User: The target is an NlpC/P60 domain-containing protein from bacteria.

Target sequence: MSFDLYIENAITWAKARVNSPEYAFKCLAFVEDAYEESNNVEIFGGSTAKESADEYNASENAGFPPPGAFVFYDASGTLFNEYKNYGHVGLHIGDGDVVHAWDRIRIDNYLELENLSSAPGWTNPKYIGWAPVERIFAGYRKK

Starting minibinder sequence: MNIDVEEFAAAVPGGVAEKIPALRQLLQSLRMYLFFVSPKEAEETQKDIEEAERLLEELEAEDAQ

Predicted complex (target, then binder):
């Protein structure tokens, strides 16, 4: 089964929101909604970006992402009096460009994203790897 | 998430004056947690935030008396 149309719709949806604060602070929700809202589907993953990276085995894919991949980063800080890796995630839109929810929707090169400064007390993003659309869509439902 | 906010507040030693800053700290963590979560987890967490906000308002009104 080809996911090419699903990928194209998600990328178009996400690019239309560049500079918007609508998804500020919601990196995983943004990329999941890019696929779900643009294609009228439901996809499944972890509760946080780091949990999704682990569930999708993103660390097995440490190189250049294919179009439509989720690209994952380690990102740690303290919440609820516990230091933990919550992760960060974006959507690869081609040519190494990643659209992602920071303080607003941005496009950054997937490796140069590591140079972004996180909030005080948080580590800067560190690239883990990517998950392909075929894994992201495992068990998906059409709506 | 799915926090029993009343139980959290009850576990804070002291009266209203001690519970207020603990709830503010909890809210700060809950609001930041939203950066990292799926839409399903965000729905649950938003409910926790709303409950904590309601309790905080009640305690602030009590403390102002």
């Amino acid at each position: 089964m080809s996911f090419d149309l699903y990928i194209e719709n998600a990328i178009t949806w996400a690019k239309a929101r560049v500079n918007s604060p609508e998804y500020a602070f919601k990196c995983l929700a943004f990329v999941e909604d890019a696929y779900e809202e643009s294609n009228n589907v439901e996809i499944f993953g972890g509760s946080t970006a780091k949990e999704s990276a682990d569930e999708y085995n993103a660390s097995e894919n440490a190189g250049f992402p294919p179009p439509g991949a989720f690209v994952f980063y380690d990102a740690s800080g303290t919440l609820f009096n516990e230091y933990k890796n919550y992760g960060h995630v974006g959507l690869h839109i081609g040519d190494g460009d990643v659209v992602h929810a920071w303080d607003r929707i941005r496009i950054d090169n997937y490796l140069e994203l590591e140079n972004l400064s996180s909030a005080p007390g948080w580590t800067n993003p560190k690239y883990i790897g990517w998950a392909p659309v075929e894994r992201i869509f495992a068990g998906y439902r059409k709506k | 998430m799915n926090i029993d906010v009343e139980e959290f507040a009850a576990a804070v030693p002291g009266g209203v004056a001690e519970k207020i800053p603990a709830l503010r700290q909890l809210l700060q963590s809950l609001r930041m947690y939203l950066f990292f979560v799926s839409p399903k987890e965000a729905e649950e967490t938003q409910k926790d935030i709303e409950e904590a906000e309601r309790l905080l308002e009640e305690l602030e009104a009590e403390d102002a008396q």

Reply: All structures and effects here come from comparing computed predictions of the complex, not from measurement.

User: Does S29D leave the binder's affinity intact?

Reply: No, predicted affinity actually increases, and S29D enters the baseline. In the binder's second helix, serine and aspartate both rest against target L79 and F80 and hydrogen-bond to the F80 backbone. Aspartate may make that polar contact more favorable, though the unchanged contacts don't establish why.

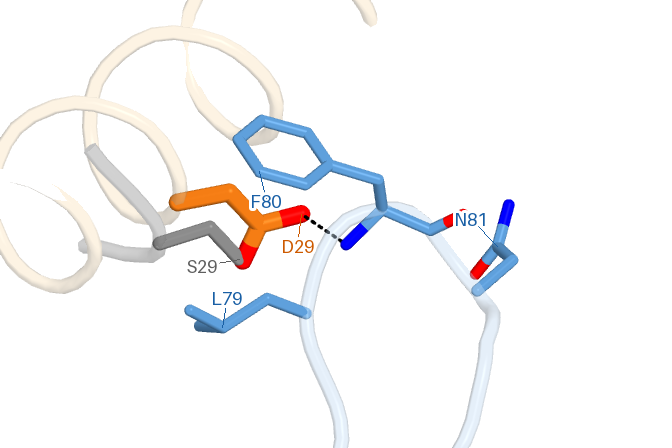
S29D beside target L79, F80 and N81, with the old side chain gray, the new one orange and target residues blue. Dashes in these pictures mark polar contacts in a single prediction; the text goes by what most predictions agree on, which may be fewer bonds.

User: What does M1R do to affinity for the target?

Reply: It lowers predicted affinity sharply, so M1 stays. At the binder's N-terminus, arginine lies against target F80 as methionine does, and binder I3 now reaches F80 too. These contacts don't account for the loss.

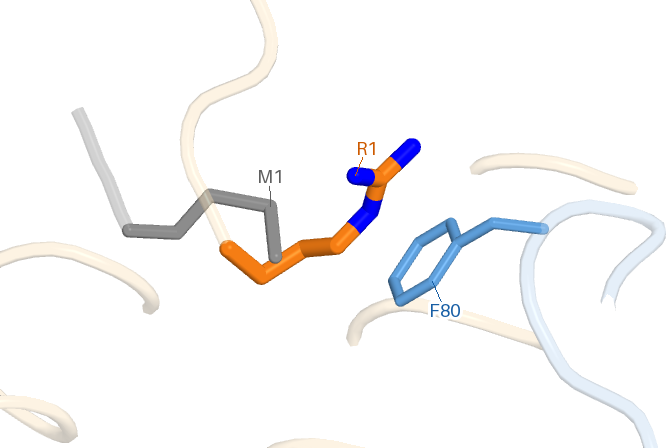
M1R beside target F80.

User: Evaluate P39Y against the baseline.

Reply: It probably underperforms the baseline and is set aside. P39, in the binder's third helix, sits against target A29 and E32, whereas tyrosine only grazes them. The compact proline ring seems to fit this helical surface better than a large aromatic one.

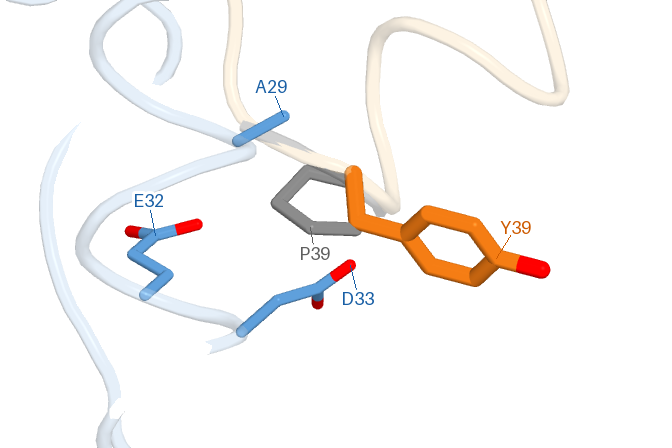
P39Y near target A29, E32 and D33.

User: What happens to binding if we go with F35Y?

Reply: It is predicted to improve, and F35Y is carried forward. In the second helix, phenylalanine contacts target F25 and K26, while tyrosine keeps only F25. The hydroxyl may suit a partly exposed site while preserving aromatic packing, but no new contact explains the gain.

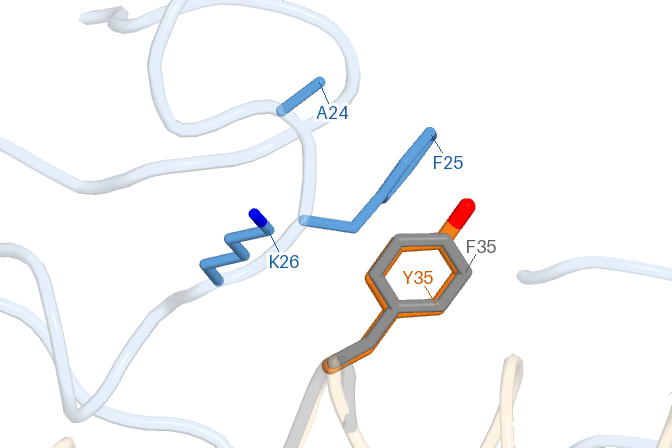
F35Y beside target A24, F25 and K26.

User: Would M1R on this new baseline bind more weakly or more strongly?

Reply: Much more weakly, according to the prediction, so it is not kept. Methionine touches target F80, but arginine now finds no stable partner, although binder I3 picks up F80. Since M1R also fares badly when it keeps that contact, losing it is unlikely to be the whole explanation.

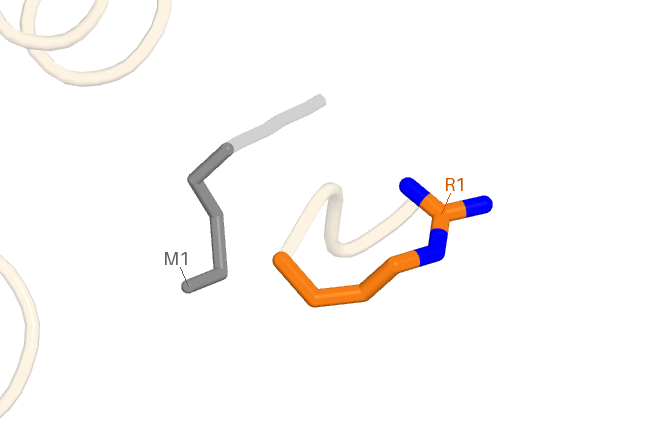
M1R with the old binder laid onto the new pose and no target residue close enough to draw.

User: Is the D29N/L30G/F36A variant a better binder than the baseline?

Reply: No, it is predicted to be far poorer. In the baseline, D29 and L30 meet target F80, while F36 lies against target Y86 and W122 and shares a backbone hydrogen bond with A49. The variant cannot be placed reliably on the target. Removing two hydrophobic side chains and putting glycine in a helix could both hurt, but no single substitution can be blamed.

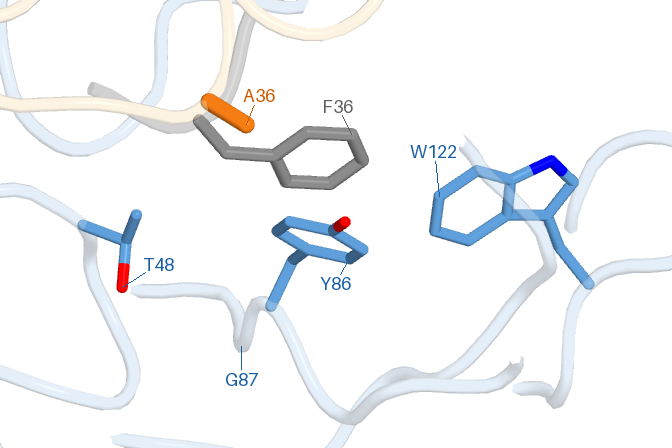
F36A near target T48, Y86, G87 and W122, with the variant laid onto the earlier design's pose.

User: Does E41P leave affinity intact?

Reply: No, predicted affinity drops steeply. Binder E41 rests against target S47, and with proline the binding arrangement becomes uncertain. Proline lacks a backbone amide hydrogen and restricts the chain, so it may distort the beginning of the third helix.

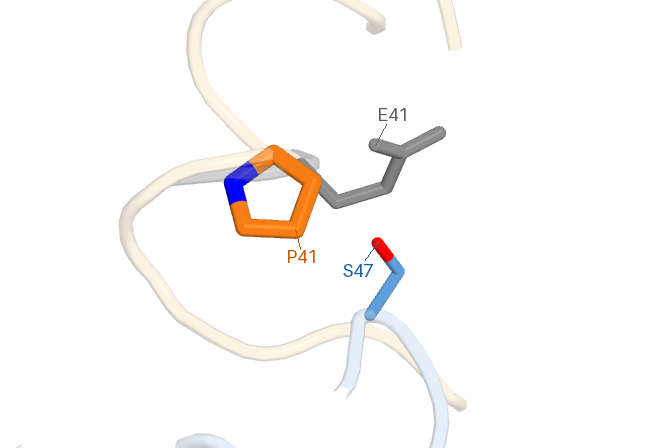
E41P beside target S47.

User: What does Y33N do to affinity?

Reply: It greatly lowers the modelled affinity. From the second helix, Y33 spans target T48, F80 and Y86; with asparagine, no dependable complex emerges. A short polar side chain probably cannot bridge those aromatic residues as the tyrosine ring does.

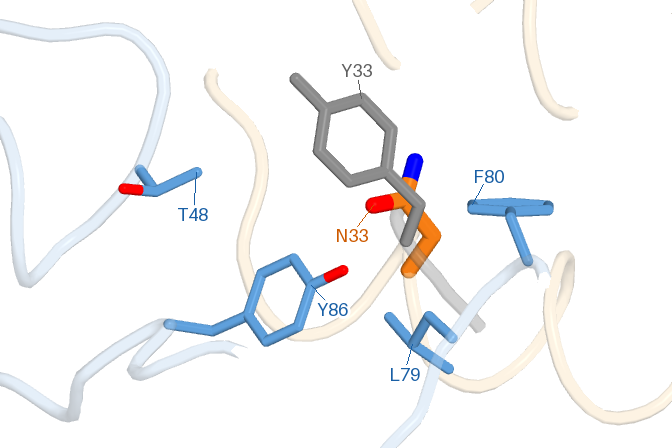
Y33N among target T48, L79, F80 and Y86.

User: Evaluate how E7A/L30Q/Y35F compares with the baseline.

Reply: It probably underperforms by a wide margin. Position 7, in the first helix, has no lasting target contact either way. Q30 still meets target F80, and F35 still meets target F25. Placing a polar amide against F80 and undoing the favorable F35Y could both contribute, but their effects aren't separated here.

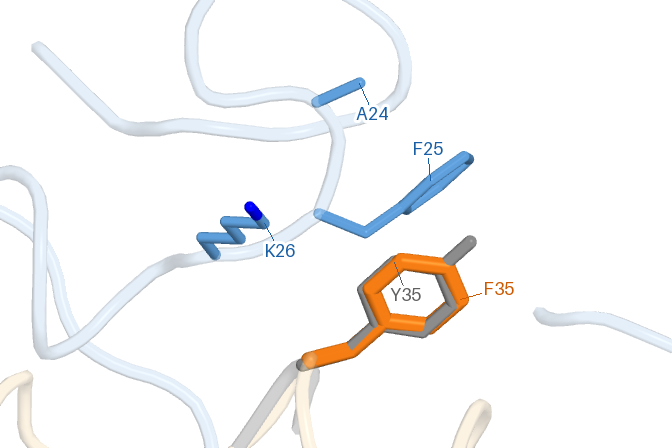
Y35F beside target A24, F25 and K26.

User: What happens to binding with M32F?

Reply: Predicted binding is roughly unchanged, so the baseline keeps M32. Both side chains reach from the second helix to target L79 and W122, suggesting that this hydrophobic patch accepts either a flexible chain or an aromatic ring.

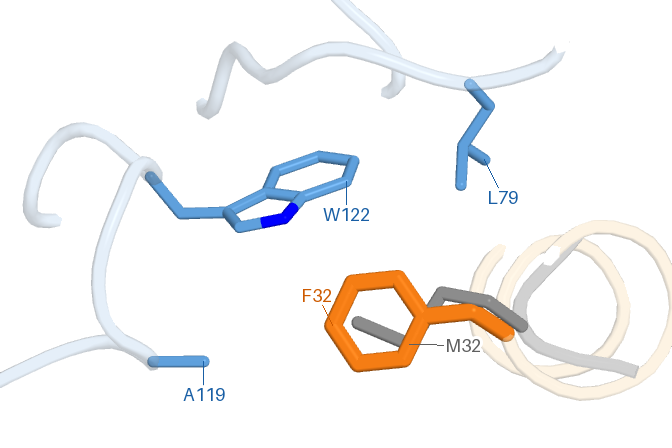
M32F near target L79, A119 and W122.

User: Would F36Y bind more weakly than the baseline, or more strongly?

Reply: It is expected to bind far more weakly. Tyrosine retains phenylalanine's packing against target Y86 and W122 and its backbone hydrogen bond with target A49, so the contacts leave the drop unexplained. One possibility is that the site lacks room or a polar partner for the hydroxyl.

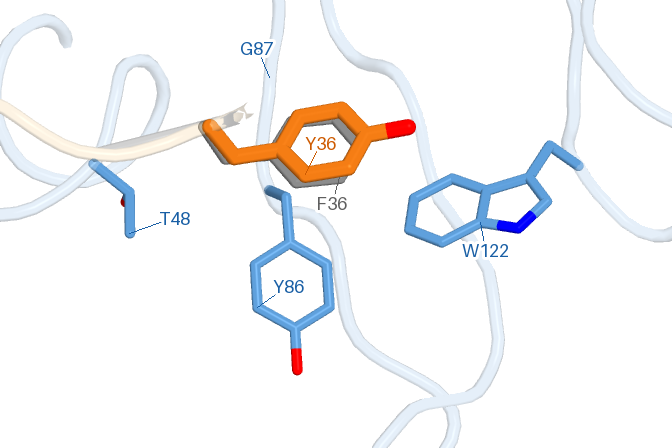
F36Y among target T48, Y86, G87 and W122.

User: Is D29N/L30Y/V37L a better binder than the baseline?

Reply: No, the prediction makes it much poorer, with no trustworthy placement. In the baseline, D29 and L30 engage the target's F80 loop, while V37, in a binder loop, only brushes target L28, A29, S47 and T48. Added bulk or the lost charge could be responsible, but the substitutions can't be judged individually.

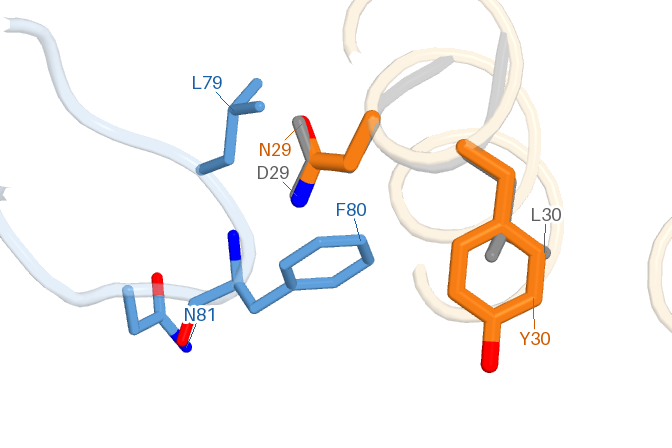
D29N/L30Y near target L79, F80 and N81, with the variant laid onto the earlier design's pose.

User: Does Y33F/Y35V/E41Q preserve affinity?

Reply: No, computed affinity falls heavily, and where the binder sits becomes unclear. In the baseline, Y33 contacts target T48, F80 and Y86, Y35 contacts target F25, and E41 contacts target S47. The variant removes a hydroxyl, an aromatic ring and a charge at those respective sites, and any of these might matter.

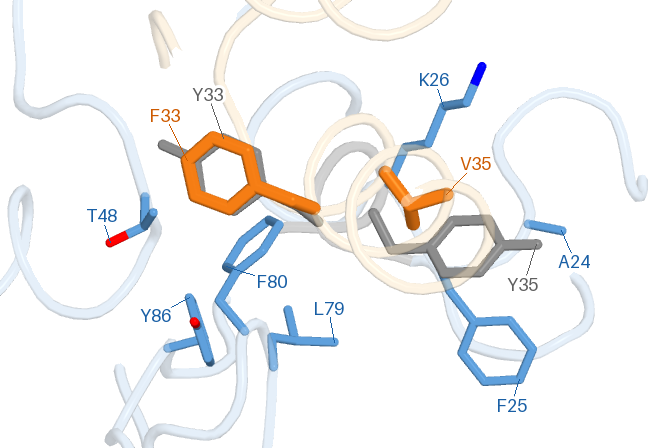
Y33F/Y35V with target A24, F25, K26, T48, L79, F80 and Y86.

User: What does L26F do to affinity?

Reply: It lowers predicted affinity, so L26 stays. Either side chain reaches target F80 from the second helix. Leucine's shape may simply fit better; pairing two aromatic rings is not automatically an advantage.

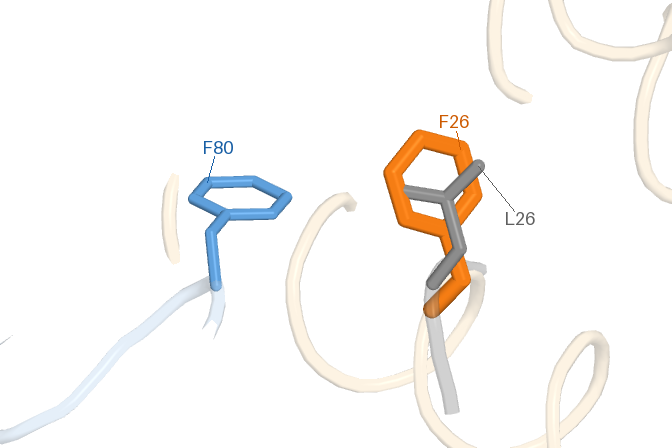
L26F beside target F80.

User: Evaluate D29E relative to the baseline.

Reply: It probably falls far below the baseline. D29 nestles against target L79 and F80 and hydrogen-bonds to the F80 backbone, whereas the glutamate variant has no reliable bound structure. The charge is the same, so the extra methylene likely disrupts a fit that suits the shorter aspartate and serine.

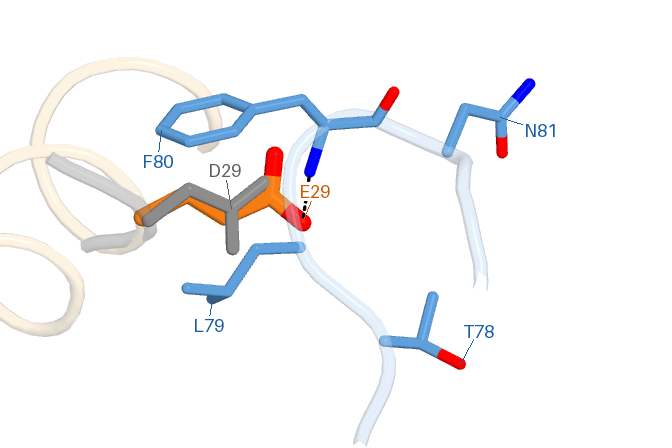
D29E near target T78, L79, F80 and N81.

User: What happens to binding if we choose S38G?

Reply: Modelled binding gets weaker. Glycine preserves this binder loop residue's backbone hydrogen bond with target S47, so the cost may instead come from a more flexible link between the second and third helices.

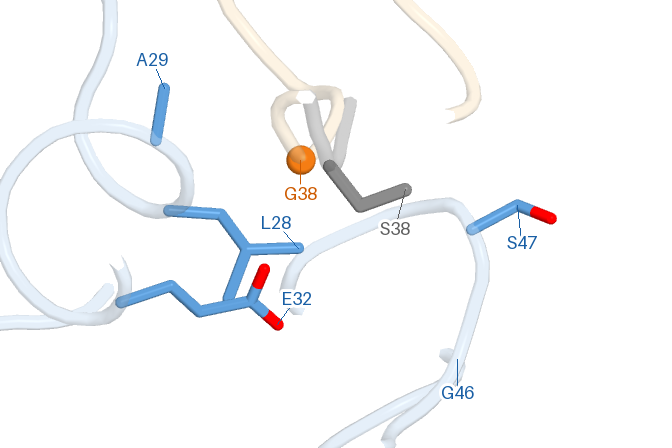
S38G near target L28, A29, E32, G46 and S47.

User: Would M1R/M32F/K40E bind more weakly or more strongly than the baseline?

Reply: More strongly, the prediction suggests, and all three substitutions join the baseline. R1 keeps the contact with target F80, and binder I3 gains one. F32 retains target L79 and W122 and adds A119. In the third helix, K40 has no steady contact, while E40 lies near target E32, E36 and E42, where like charges would normally repel.

On earlier baselines, M1R alone is strongly unfavorable and M32F alone is neutral, and K40E has no separate test. The gain therefore belongs to the combination, and the contacts don't fully explain it.

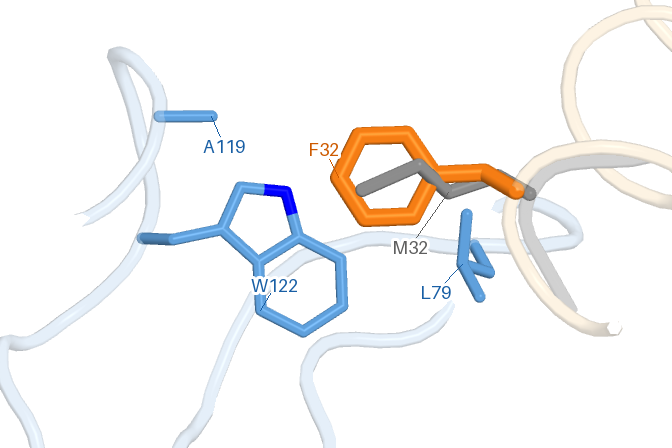
M32F beside target L79, A119 and W122.

User: Is L30M/Y33N/Y35F a better binder than this baseline?

Reply: No, it is expected to be far poorer, and its position on the target is unresolved. In the baseline, L30 meets target F80, Y33 spans target T48, L79, F80 and Y86, and Y35 touches target F25 while sharing a backbone hydrogen bond with C27. Y33N is a plausible cause, given its earlier effect alone, though the other substitutions may contribute.

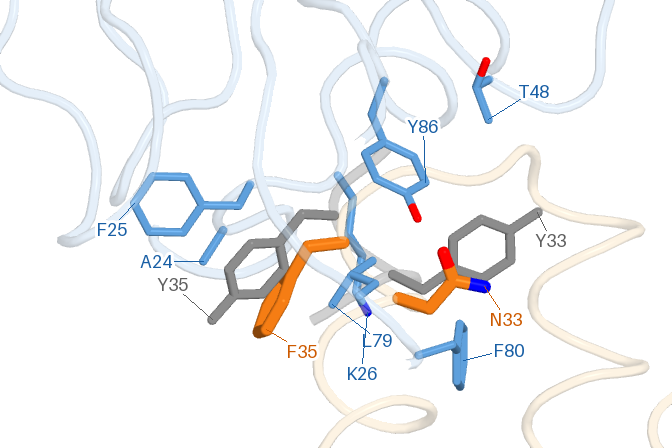
Y33N/Y35F with target A24, F25, K26, T48, L79, F80 and Y86.

User: Does F32L leave affinity intact?

Reply: No, predicted affinity drops sharply, so F32 stays. Phenylalanine touches target L79, A119 and W122, but leucine keeps only L79. Methionine also reaches W122, suggesting that this position needs reach as well as hydrophobicity.

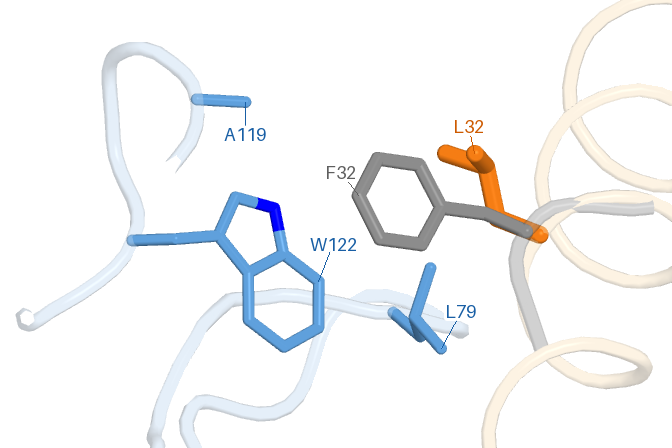
F32L near target L79, A119 and W122.

User: Which design is best overall?

Reply: The one carrying M1R/S29D/M32F/F35Y/K40E. It is predicted to bind far better than the starting design, and its interface is modelled with confidence.

Final sequence: RNIDVEEFAAAVPGGVAEKIPALRQLLQDLRFYLYFVSPEEAEETQKDIEEAERLLEELEAEDAQ

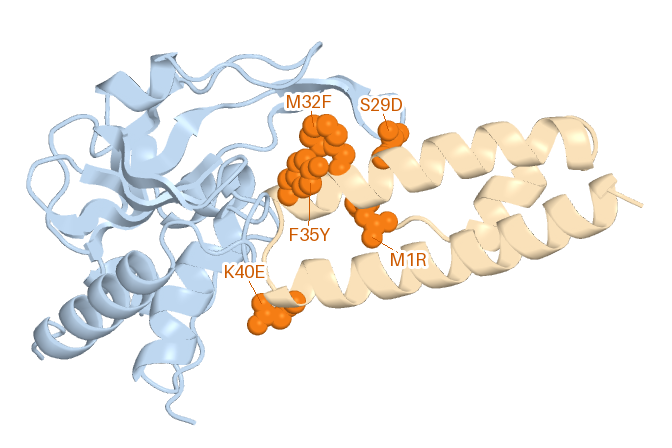
The whole final complex, with the target pale blue, the binder pale orange and side chains that differ from the start as orange spheres.

User: What does this target want from a binder?

Reply: The predictions favor a largely hydrophobic second helix that engages the target's aromatic loop residues. Around target F80, they prefer leucine at binder position 26, a short polar residue at 29, with aspartate the best tried, and tyrosine at 33, which also reaches target Y86. Binder L30 belongs to this cluster too, although its replacements appear only in combinations.

Toward target W122, they favor a far-reaching hydrophobic side chain at 32, phenylalanine or methionine, and phenylalanine at 36. Against target F25, tyrosine is preferred at 35, so the same added hydroxyl helps at one position and hurts at its neighbor. Beyond that helix, the predictions support keeping binder S38 and E41 against target S47, and P39 against target A29 and E32.

They disfavor aromatic bulk at 26 or 39, glutamate at 29, leucine at 32, asparagine at 33, tyrosine at 36, glycine at 38 and proline at 41. Binder R1 and E40 are supported only together with F32, and M1R on its own is best avoided.